Side-chain replacements in a minibinder for a plant SKP1-like protein

The target was an SKP1-like protein from a flowering plant, a member of the family that links F-box proteins to SCF ubiquitin ligases.

Target sequence: MSSTRKITLKSSDGETFEIDEVVAMESQTIKHVIEAGCVDDAGIPLLQVTRNILAKVIEYCKKHVEATSSEEKPSEDALNAWDTEFLKVDPYTLMKLTLAANYLNIKNLYDLTCKTIADMMKNKPPEEIRETFNIVNDYTPEEEAEVRQEHYQAFQWL

The site lay in its C-terminal helices and loops, running from Y92 and M95 past A118, M121 and F133 to F155 and the end of the chain. The starting binder had 63 residues, forming an N-terminal loop and three helices.

Starting binder sequence: QRIYFTPEIVKSIFEEIGEMGEDSIDAMENLFKVISLSEPQFSKDEIEELKELVKKIKRRLRQ

Predicted complex (target, then binder):
């Protein structure tokens, strides 16, 4: 008899999530913890992932487990459309998902979020990229001049 | 809400831009300009590594 073991995950801000082991194993990081037998009664603490981001990560993992283990496989186009809609989020949430996917070693999600970020940069000048992703220049004018001098040749041939 | 790009994530974004084809090279160059002037957390070695990745992608696209 095949039965699904439950794994408890705990977000950095204290919320717990109980999910099927197969869903948890979409994360290579969590998979290694499970395989090492390091799961205790408190569950697996995820110290770098907040509850709202973890909920979205779990949603992604559940969808993709369903797509690969179900007798009713969605078409590749249907899953791609779902992924596209899933990532219609603000840039801050998108970056947090990217960081979470990297932390949890969820390659499909990591690649998807990086691709989405790359798409958003297309046809944007540098100032628009800064605004979209809230990238600030922390250099003083003097520090910036020194950095520009050091990298000037790189900018010219690019 | 401040967003920090790590060197690893920037490399991954460059690779994704490279998969979009030659007409996306400007996006890669613009991101490199933003990162090299706006995020002092990148070391000189990390900036050089990113520069070499940009060169490699551009050569790949020109084949």
């Amino acid at each position: 008899m095949s039965s699904t073991r439950k794994i408890t995950l705990k977000s950095s801000d204290g919320e717990t999530f109980e999910i099927d082991e197969v869903v948890a194993m979409e994360s290579q990081t969590i998979k290694h913890v499970i395989e090492a037998g390091c799961v205790d009664d408190a569950g697996i603490p995820l110290l770098q992932v907040t509850r709202n981001i973890l909920a979205k990560v779990i949603e992604y993992c559940k969808k993709h487990v369903e797509a690969t283990s179900s007798e009713e496989k969605p078409s590749e186009d249907a899953l791609n459309a779902w992924d596209t809609e899933f990532l219609k989020v603000d840039p801050y949430t998108l970056m947090k998902l990217t960081l979470a996917a990297n932390y949890l070693n969820i390659k499909n999600l990591y690649d998807l979020t990086c691709k989405t970020i790359a798409d958003m940069m297309k046809n944007k000048p540098p100032e628009e990229i800064r605004e979209t992703f809230n990238i600030v220049n922390d250099y003083t004018p003097e520090e910036e001049a020194e950095v520009r001098q050091e990298h000037y040749q790189a900018f010219q041939w690019l | 809400q401040r967003i920090y790009f790590t060197p690893e994530i920037v490399k991954s974004i460059f690779e994704e831009i490279g998969e979009m084809g030659e007409d996306s090279i400007d996006a890669m160059e613009n991101l490199f300009k933003v990162i090299s002037l706006s995020e002092p957390q990148f070391s000189k070695d990390e900036i050089e590594e990113l520069k070499e990745l940009v060169k490699k992608i551009k050569r790949r696209l020109r084949q």

All structures and binding outcomes here were computer predictions, and none was measured in an experiment. Each design was made from and compared with the incumbent, the best design up to that point. Below, residues numbered up to 63 belong to the binder, and those from 91 upward to the target.

The first design was A27R/K33S, both in helix 2. A27 had grazed M121 and K122, and K33 had rested on F155. It ranked worse than the start. R27 formed a salt bridge with D119 but brought its positive charge close to K122, while S33 touched P126 instead of F155. Repulsion or the lost aromatic contact may have outweighed the new bridge.

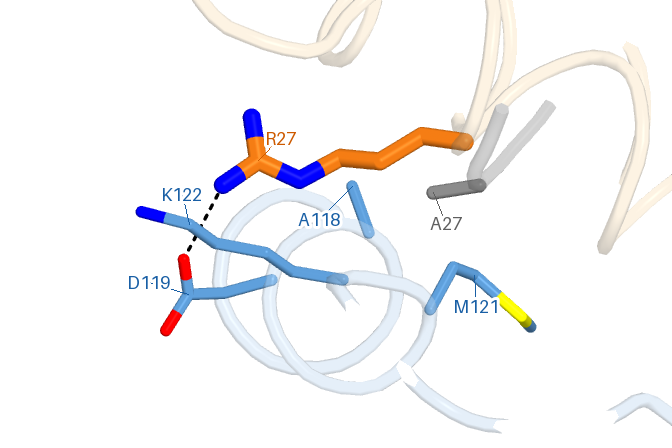
A27R beside target A118, D119, M121 and K122, with the old side chain gray, the new one orange and target residues blue. Each close-up shows one of several predicted models, with close polar atoms joined by dashes; the description keeps to bonds found in a majority of the models.

R2E/S36Y changed R2, which lay against V136 and paired with D138, and S36, which only brushed Y139, V147 and F155. The result ranked far worse. Y36 packed against V147 and H151, but E2 gave up the salt bridge and made only glancing contacts. Charge reversal near an acidic loop was a plausible cost, though the bulky tyrosine could also have been responsible.

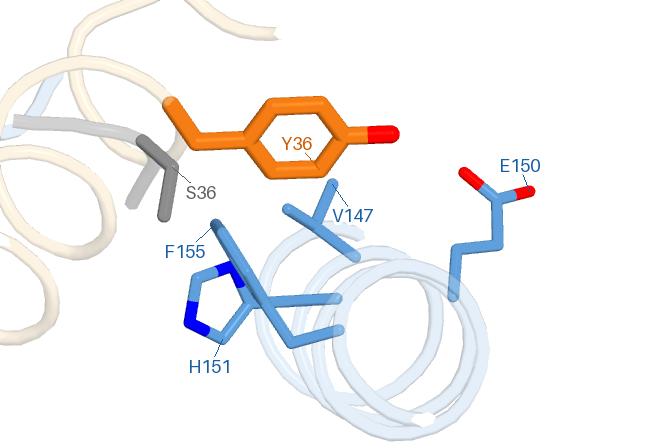
S36Y with target V147, E150, H151 and F155.

In E29R/E39D, the old glutamates had touched L158 and I135, respectively. This design ranked worse. R29 found no lasting partner, and the shorter D39 left I135 and sat near D138, probably trading a packing contact for repulsion.

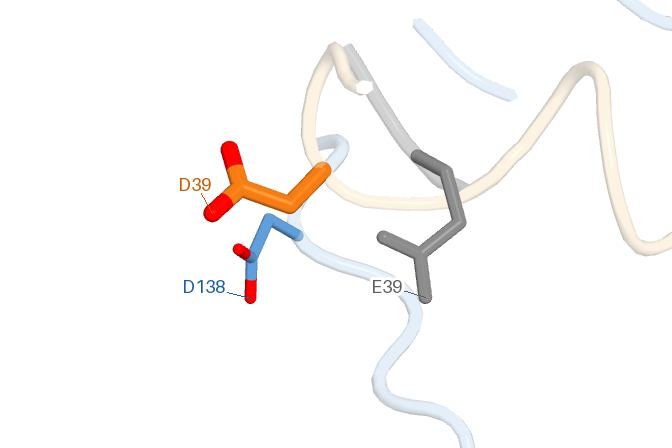
E39D near target D138, with the old binder superimposed on the new pose.

E16D/I17E altered neighbors in helix 1. E16 had lain across C114 and K115, near the like-charged D111, and I17 had covered A118. It ranked far worse, and the model could not place it on the target with confidence. Putting a carboxylate against nonpolar A118 was a likely cause, since burying a charge strips away its water.

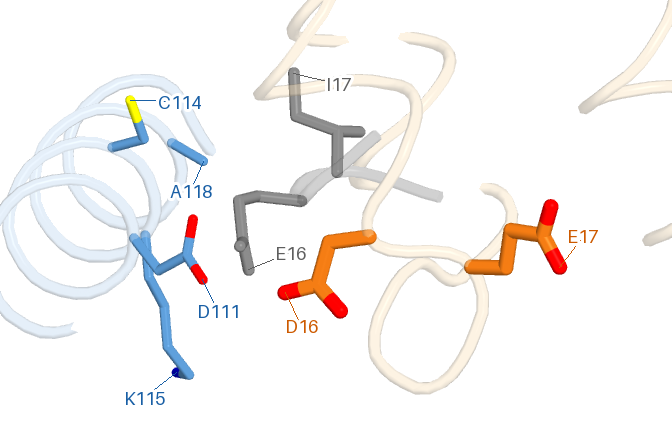
E16D/I17E superimposed on the earlier pose, with target D111, C114, K115 and A118.

Next came V10A/K33E. V10 had no persistent target contact, and K33 lay on F155. The pair ranked better and became the incumbent. A10 also stayed clear of the target, whereas E33 packed against P126 and R148 and formed a salt bridge with that arginine. Nearby, F32 and S36 engaged H151. The complementary charge was the most visible explanation, although an indirect effect of A10 could not be excluded.

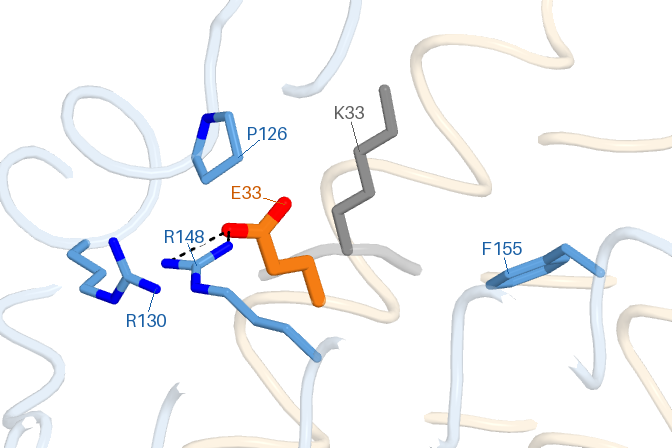
K33E among target P126, R130, R148 and F155.

I17L/S38N replaced I17, now touching A118 and M121, and S38, which skimmed I135, V136 and Y139. This design ranked better and took over as incumbent, carrying V10A/K33E with it. L17 kept a nonpolar contact with A118, while N38 hydrogen-bonded to R130 and N137 and packed on I135. An amide reaches farther than a serine hydroxyl and can both donate and accept hydrogen bonds, which may have suited this polar spot. The two replacements' shares could not be separated.

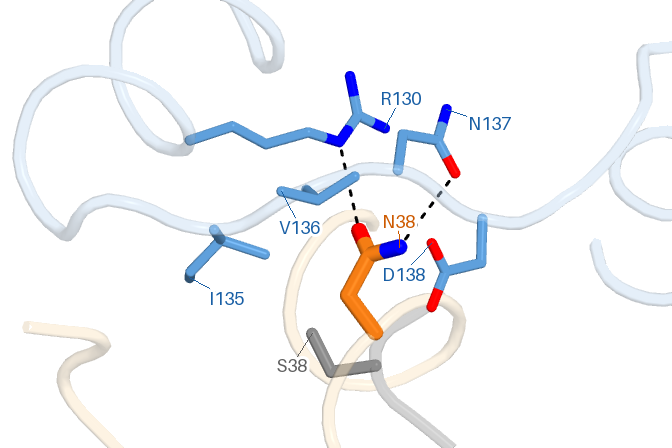
S38N with target R130 and the loop from I135 to D138.

M20Q/N38E changed M20, which covered A118 and D119, along with the hydrogen-bonding N38. It ranked worse. Q20 exchanged its packing for a hydrogen bond to D119, and E38 kept I135 but bonded to neither R130 nor N137. A backbone hydrogen bond between I3 and F133 also disappeared. The new polar contact apparently did not repay these losses.

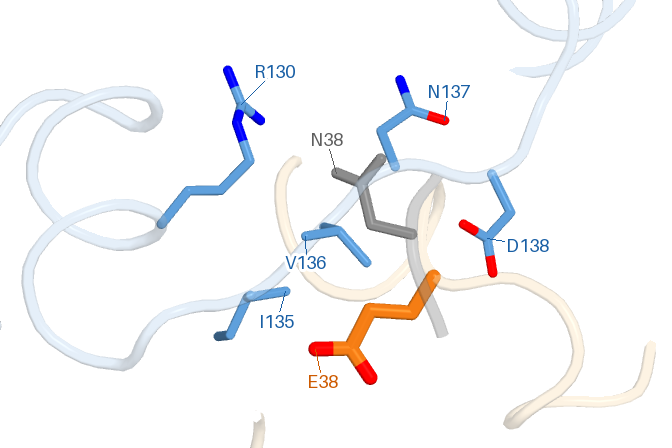
N38E with target R130, I135, V136, N137 and D138.

For L37R/K55L, the old L37 had packed on Y139 and V147, with its backbone bonded to Y139, and K55 in helix 3 had touched A154. The ranking was about level, so the incumbent stayed. R37 kept Y139 and paired with E144, but approached the positive R130 and R148; attraction and repulsion may have canceled. L55 reached F155 and L158 without evident benefit.

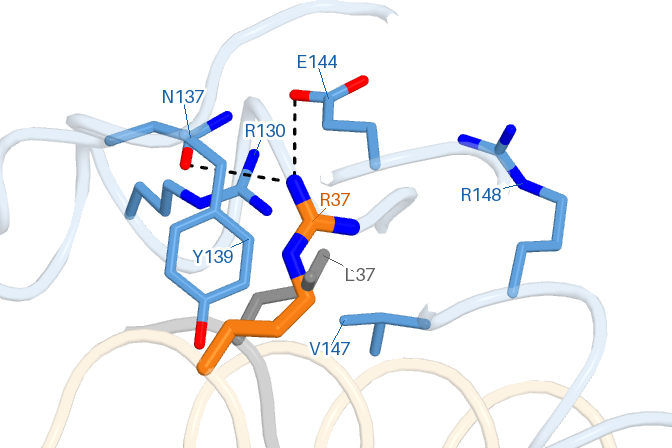
L37R among target R130, Y139, E144, V147 and R148.

R2P/L37R combined the same replacement at 37 with a change to R2, which by now rested on I135. This one ranked worse. R37 again paired with E144 near R130, while P2 scarcely reached F133 and N134. Since the previous design had tolerated R37, proline was the likelier cause, perhaps through lost packing or a constrained backbone.

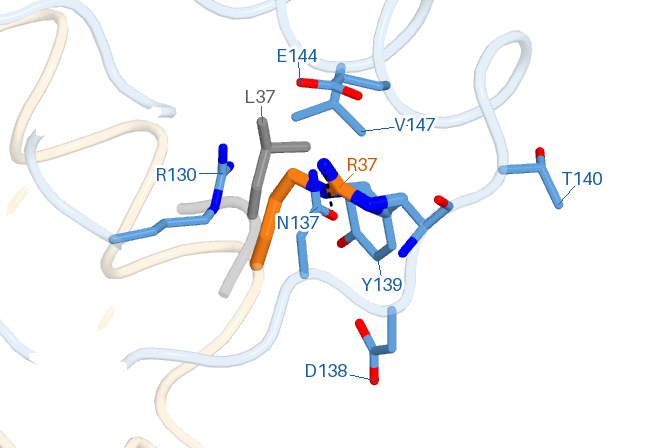
L37R with target R130, Y139, E144 and V147.

L17D/V54A replaced the side chains lying on A118 and F155, respectively. It ranked far worse and yielded no reliable bound arrangement. As with E17, an acid facing A118 was a likely problem, though shrinking V54 may also have removed useful packing.

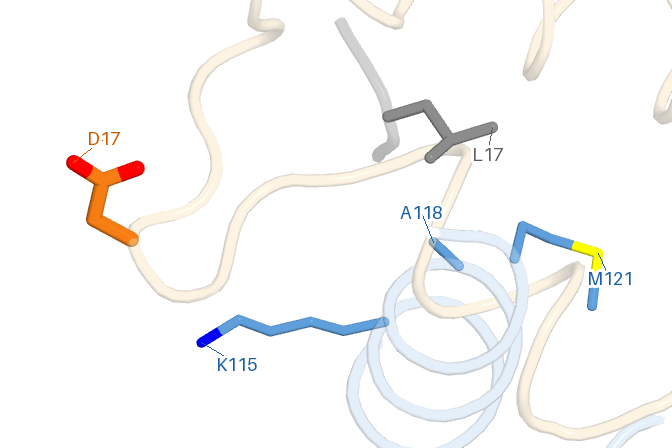
L17D superimposed on the earlier pose, with target K115, A118 and M121.

In F32Y/L37R, F32 had been packed against H151 and F155, and L37 against Y139 and V147. The ranking hardly moved. Y32 and R37 both retained those partners, suggesting that the aromatic ring at 32 could carry a hydroxyl and that arginine's hydrocarbon stem could stand in for leucine.

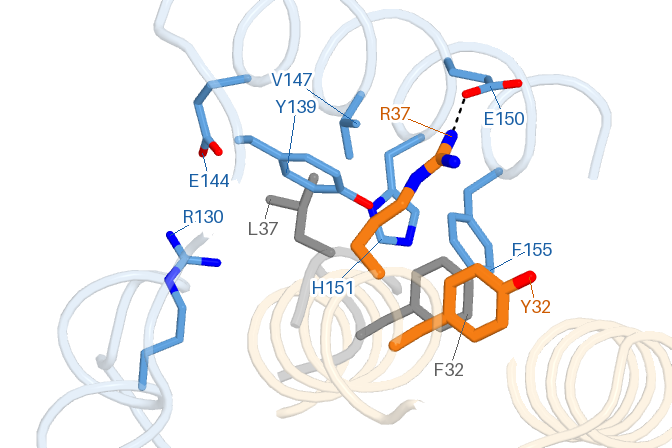
F32Y/L37R with target Y139, E144, V147, H151 and F155.

E16Q/L37R neutralized the glutamate lying on C114 and K115 near D111, and again replaced the leucine on Y139 and V147. It ranked about even with the incumbent. Q16 kept its packing without the like-charge pairing. R37 lost its Y139 and V147 contacts and lay near R148, and N38 lost its bond to N137. The contacts did not explain why these losses cost so little.

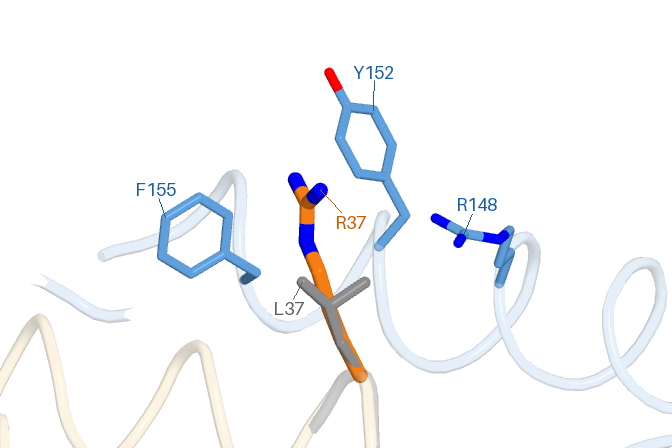
L37R near target R148, Y152 and F155, with the old binder superimposed on the new pose.

E16A/F32Y removed most of the side chain on C114 and K115 and modified the ring on H151 and F155. Again the ranking was essentially unchanged. A16 made only faint contact, and Y32 kept both partners. Position 16 thus seemed to contribute little overall, which pointed further toward position 17 in the earlier E16D/I17E result.

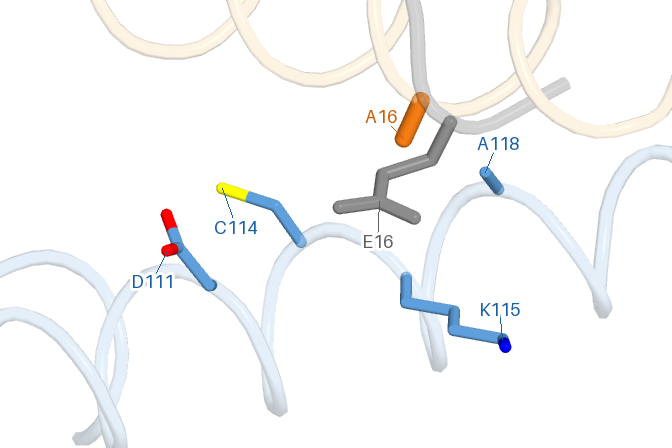
E16A with target D111, C114, K115 and A118.

Y4W/L37Y enlarged Y4, which grazed M95, and L37, on Y139 and V147. The design ranked worse. W4 made no consistent target contact. Y37 packed against Y139, E144 and V147 but lacked the backbone bond to Y139. A rigid ring may have fitted less easily than leucine or flexible arginine, though W4 could have shared the blame.

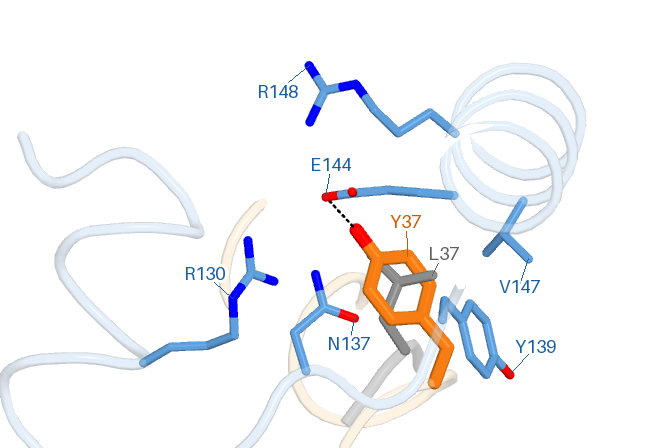
L37Y with target R130, Y139, E144, V147 and R148.

I3V/N38K shortened I3, which sat among P91, Y92, M95 and F133 with a backbone bond to F133, and replaced the asparagine bonded to R130 and N137. It ranked far worse. V3 retained only Y92 and M95 and lost the backbone bond. K38 lay against R130 and I135 without the hydrogen bonds. An underfilled pocket and a lysine beside an arginine were both plausible penalties.

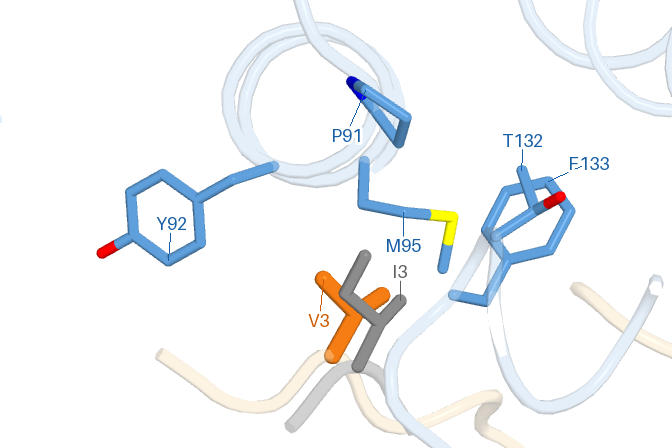
I3V with target P91, Y92, M95, T132 and F133.

F32E/I47E replaced the ring on H151 and F155 and a helix 3 isoleucine with no regular target contact. This pair ranked far worse. Neither glutamate held on to the target, and the I3 backbone bond and the packing of A27 and L31 were lost too. Removing the ring probably mattered, and E47 may have disturbed the binder's own fold.

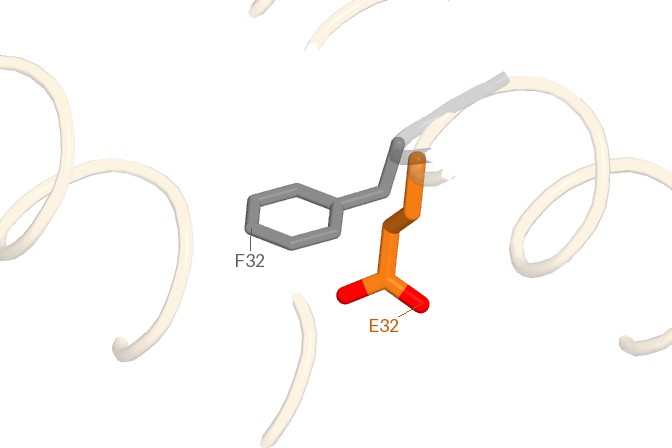
F32E, with the old binder superimposed on the new pose and no target residue close enough to draw.

A27L/E39M changed A27, on M121, and E39, now only brushing I135. It ranked far worse. L27 packed on M121 and K122, and M39 on I135, yet L31 left I129 and the I3 backbone bond was lost. The extra bulk at 27 may have shifted the binder out of its close fit.

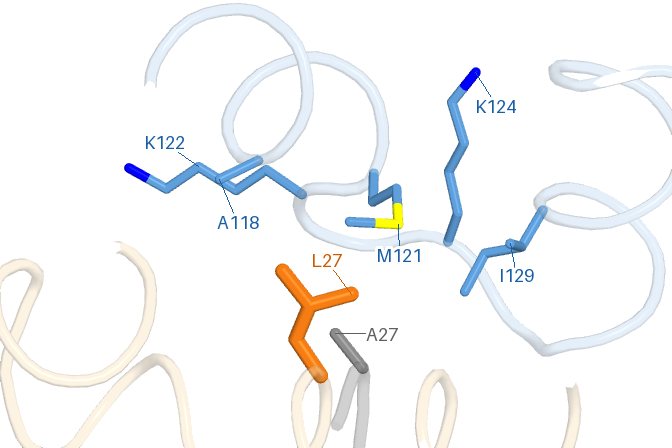
A27L with target A118, M121, K122, K124 and I129.

L17I/A27I restored the original residue facing A118 and replaced the alanine on M121. It ranked worse. I17 still touched A118, and I27 reached M121 and K122, but L31 again lost I129. Arginine, leucine and isoleucine at 27 had all accompanied poorer rankings, suggesting limited room, although none was tried alone.

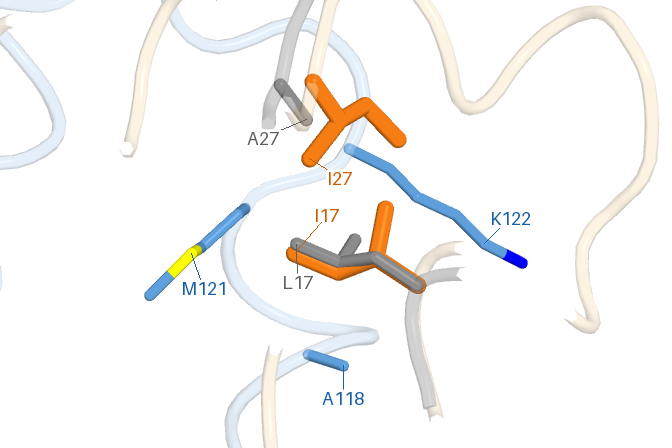
L17I/A27I with target A118, M121 and K122.

The best design overall was therefore V10A/I17L/K33E/S38N. It ranked far better than the start, and its interface was predicted with confidence.

Final binder sequence: QRIYFTPEIAKSIFEELGEMGEDSIDAMENLFEVISLNEPQFSKDEIEELKELVKKIKRRLRQ

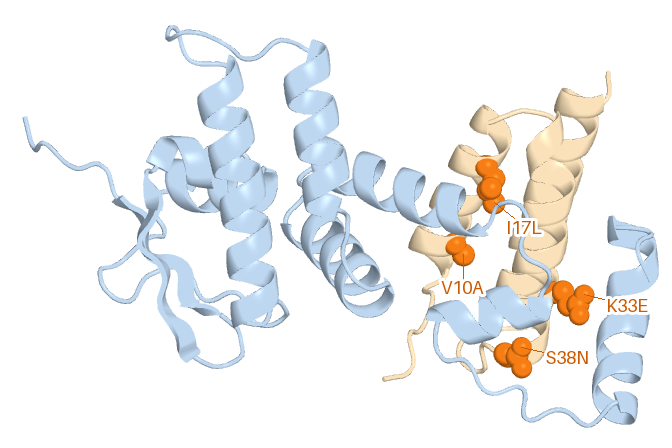
The whole final complex, with the target pale blue, the binder pale orange and side chains that differ from the start as orange spheres.

The predictions favored a largely nonpolar interface: isoleucine at 3 with its backbone bonded to F133, F5 on M95 and F133, I9 and I13 along the target helices, leucine at 17 on A118, and L31 and V34 on I129. They also favored a small residue at 27 and an aromatic ring at 32 against H151 and F155. The preferred polar residues had specific partners, with glutamate at 33 facing R148 and a neutral amide at 38 bonding to R130 and N137. Position 16 tolerated glutamine or alanine, and 37 tolerated arginine. Because replacements came in pairs, the cautions remained inferences, but the predictions argued against acids at 17 or 32, bulk at 27, charge at 38, shortening I3, and glutamate or proline in place of R2.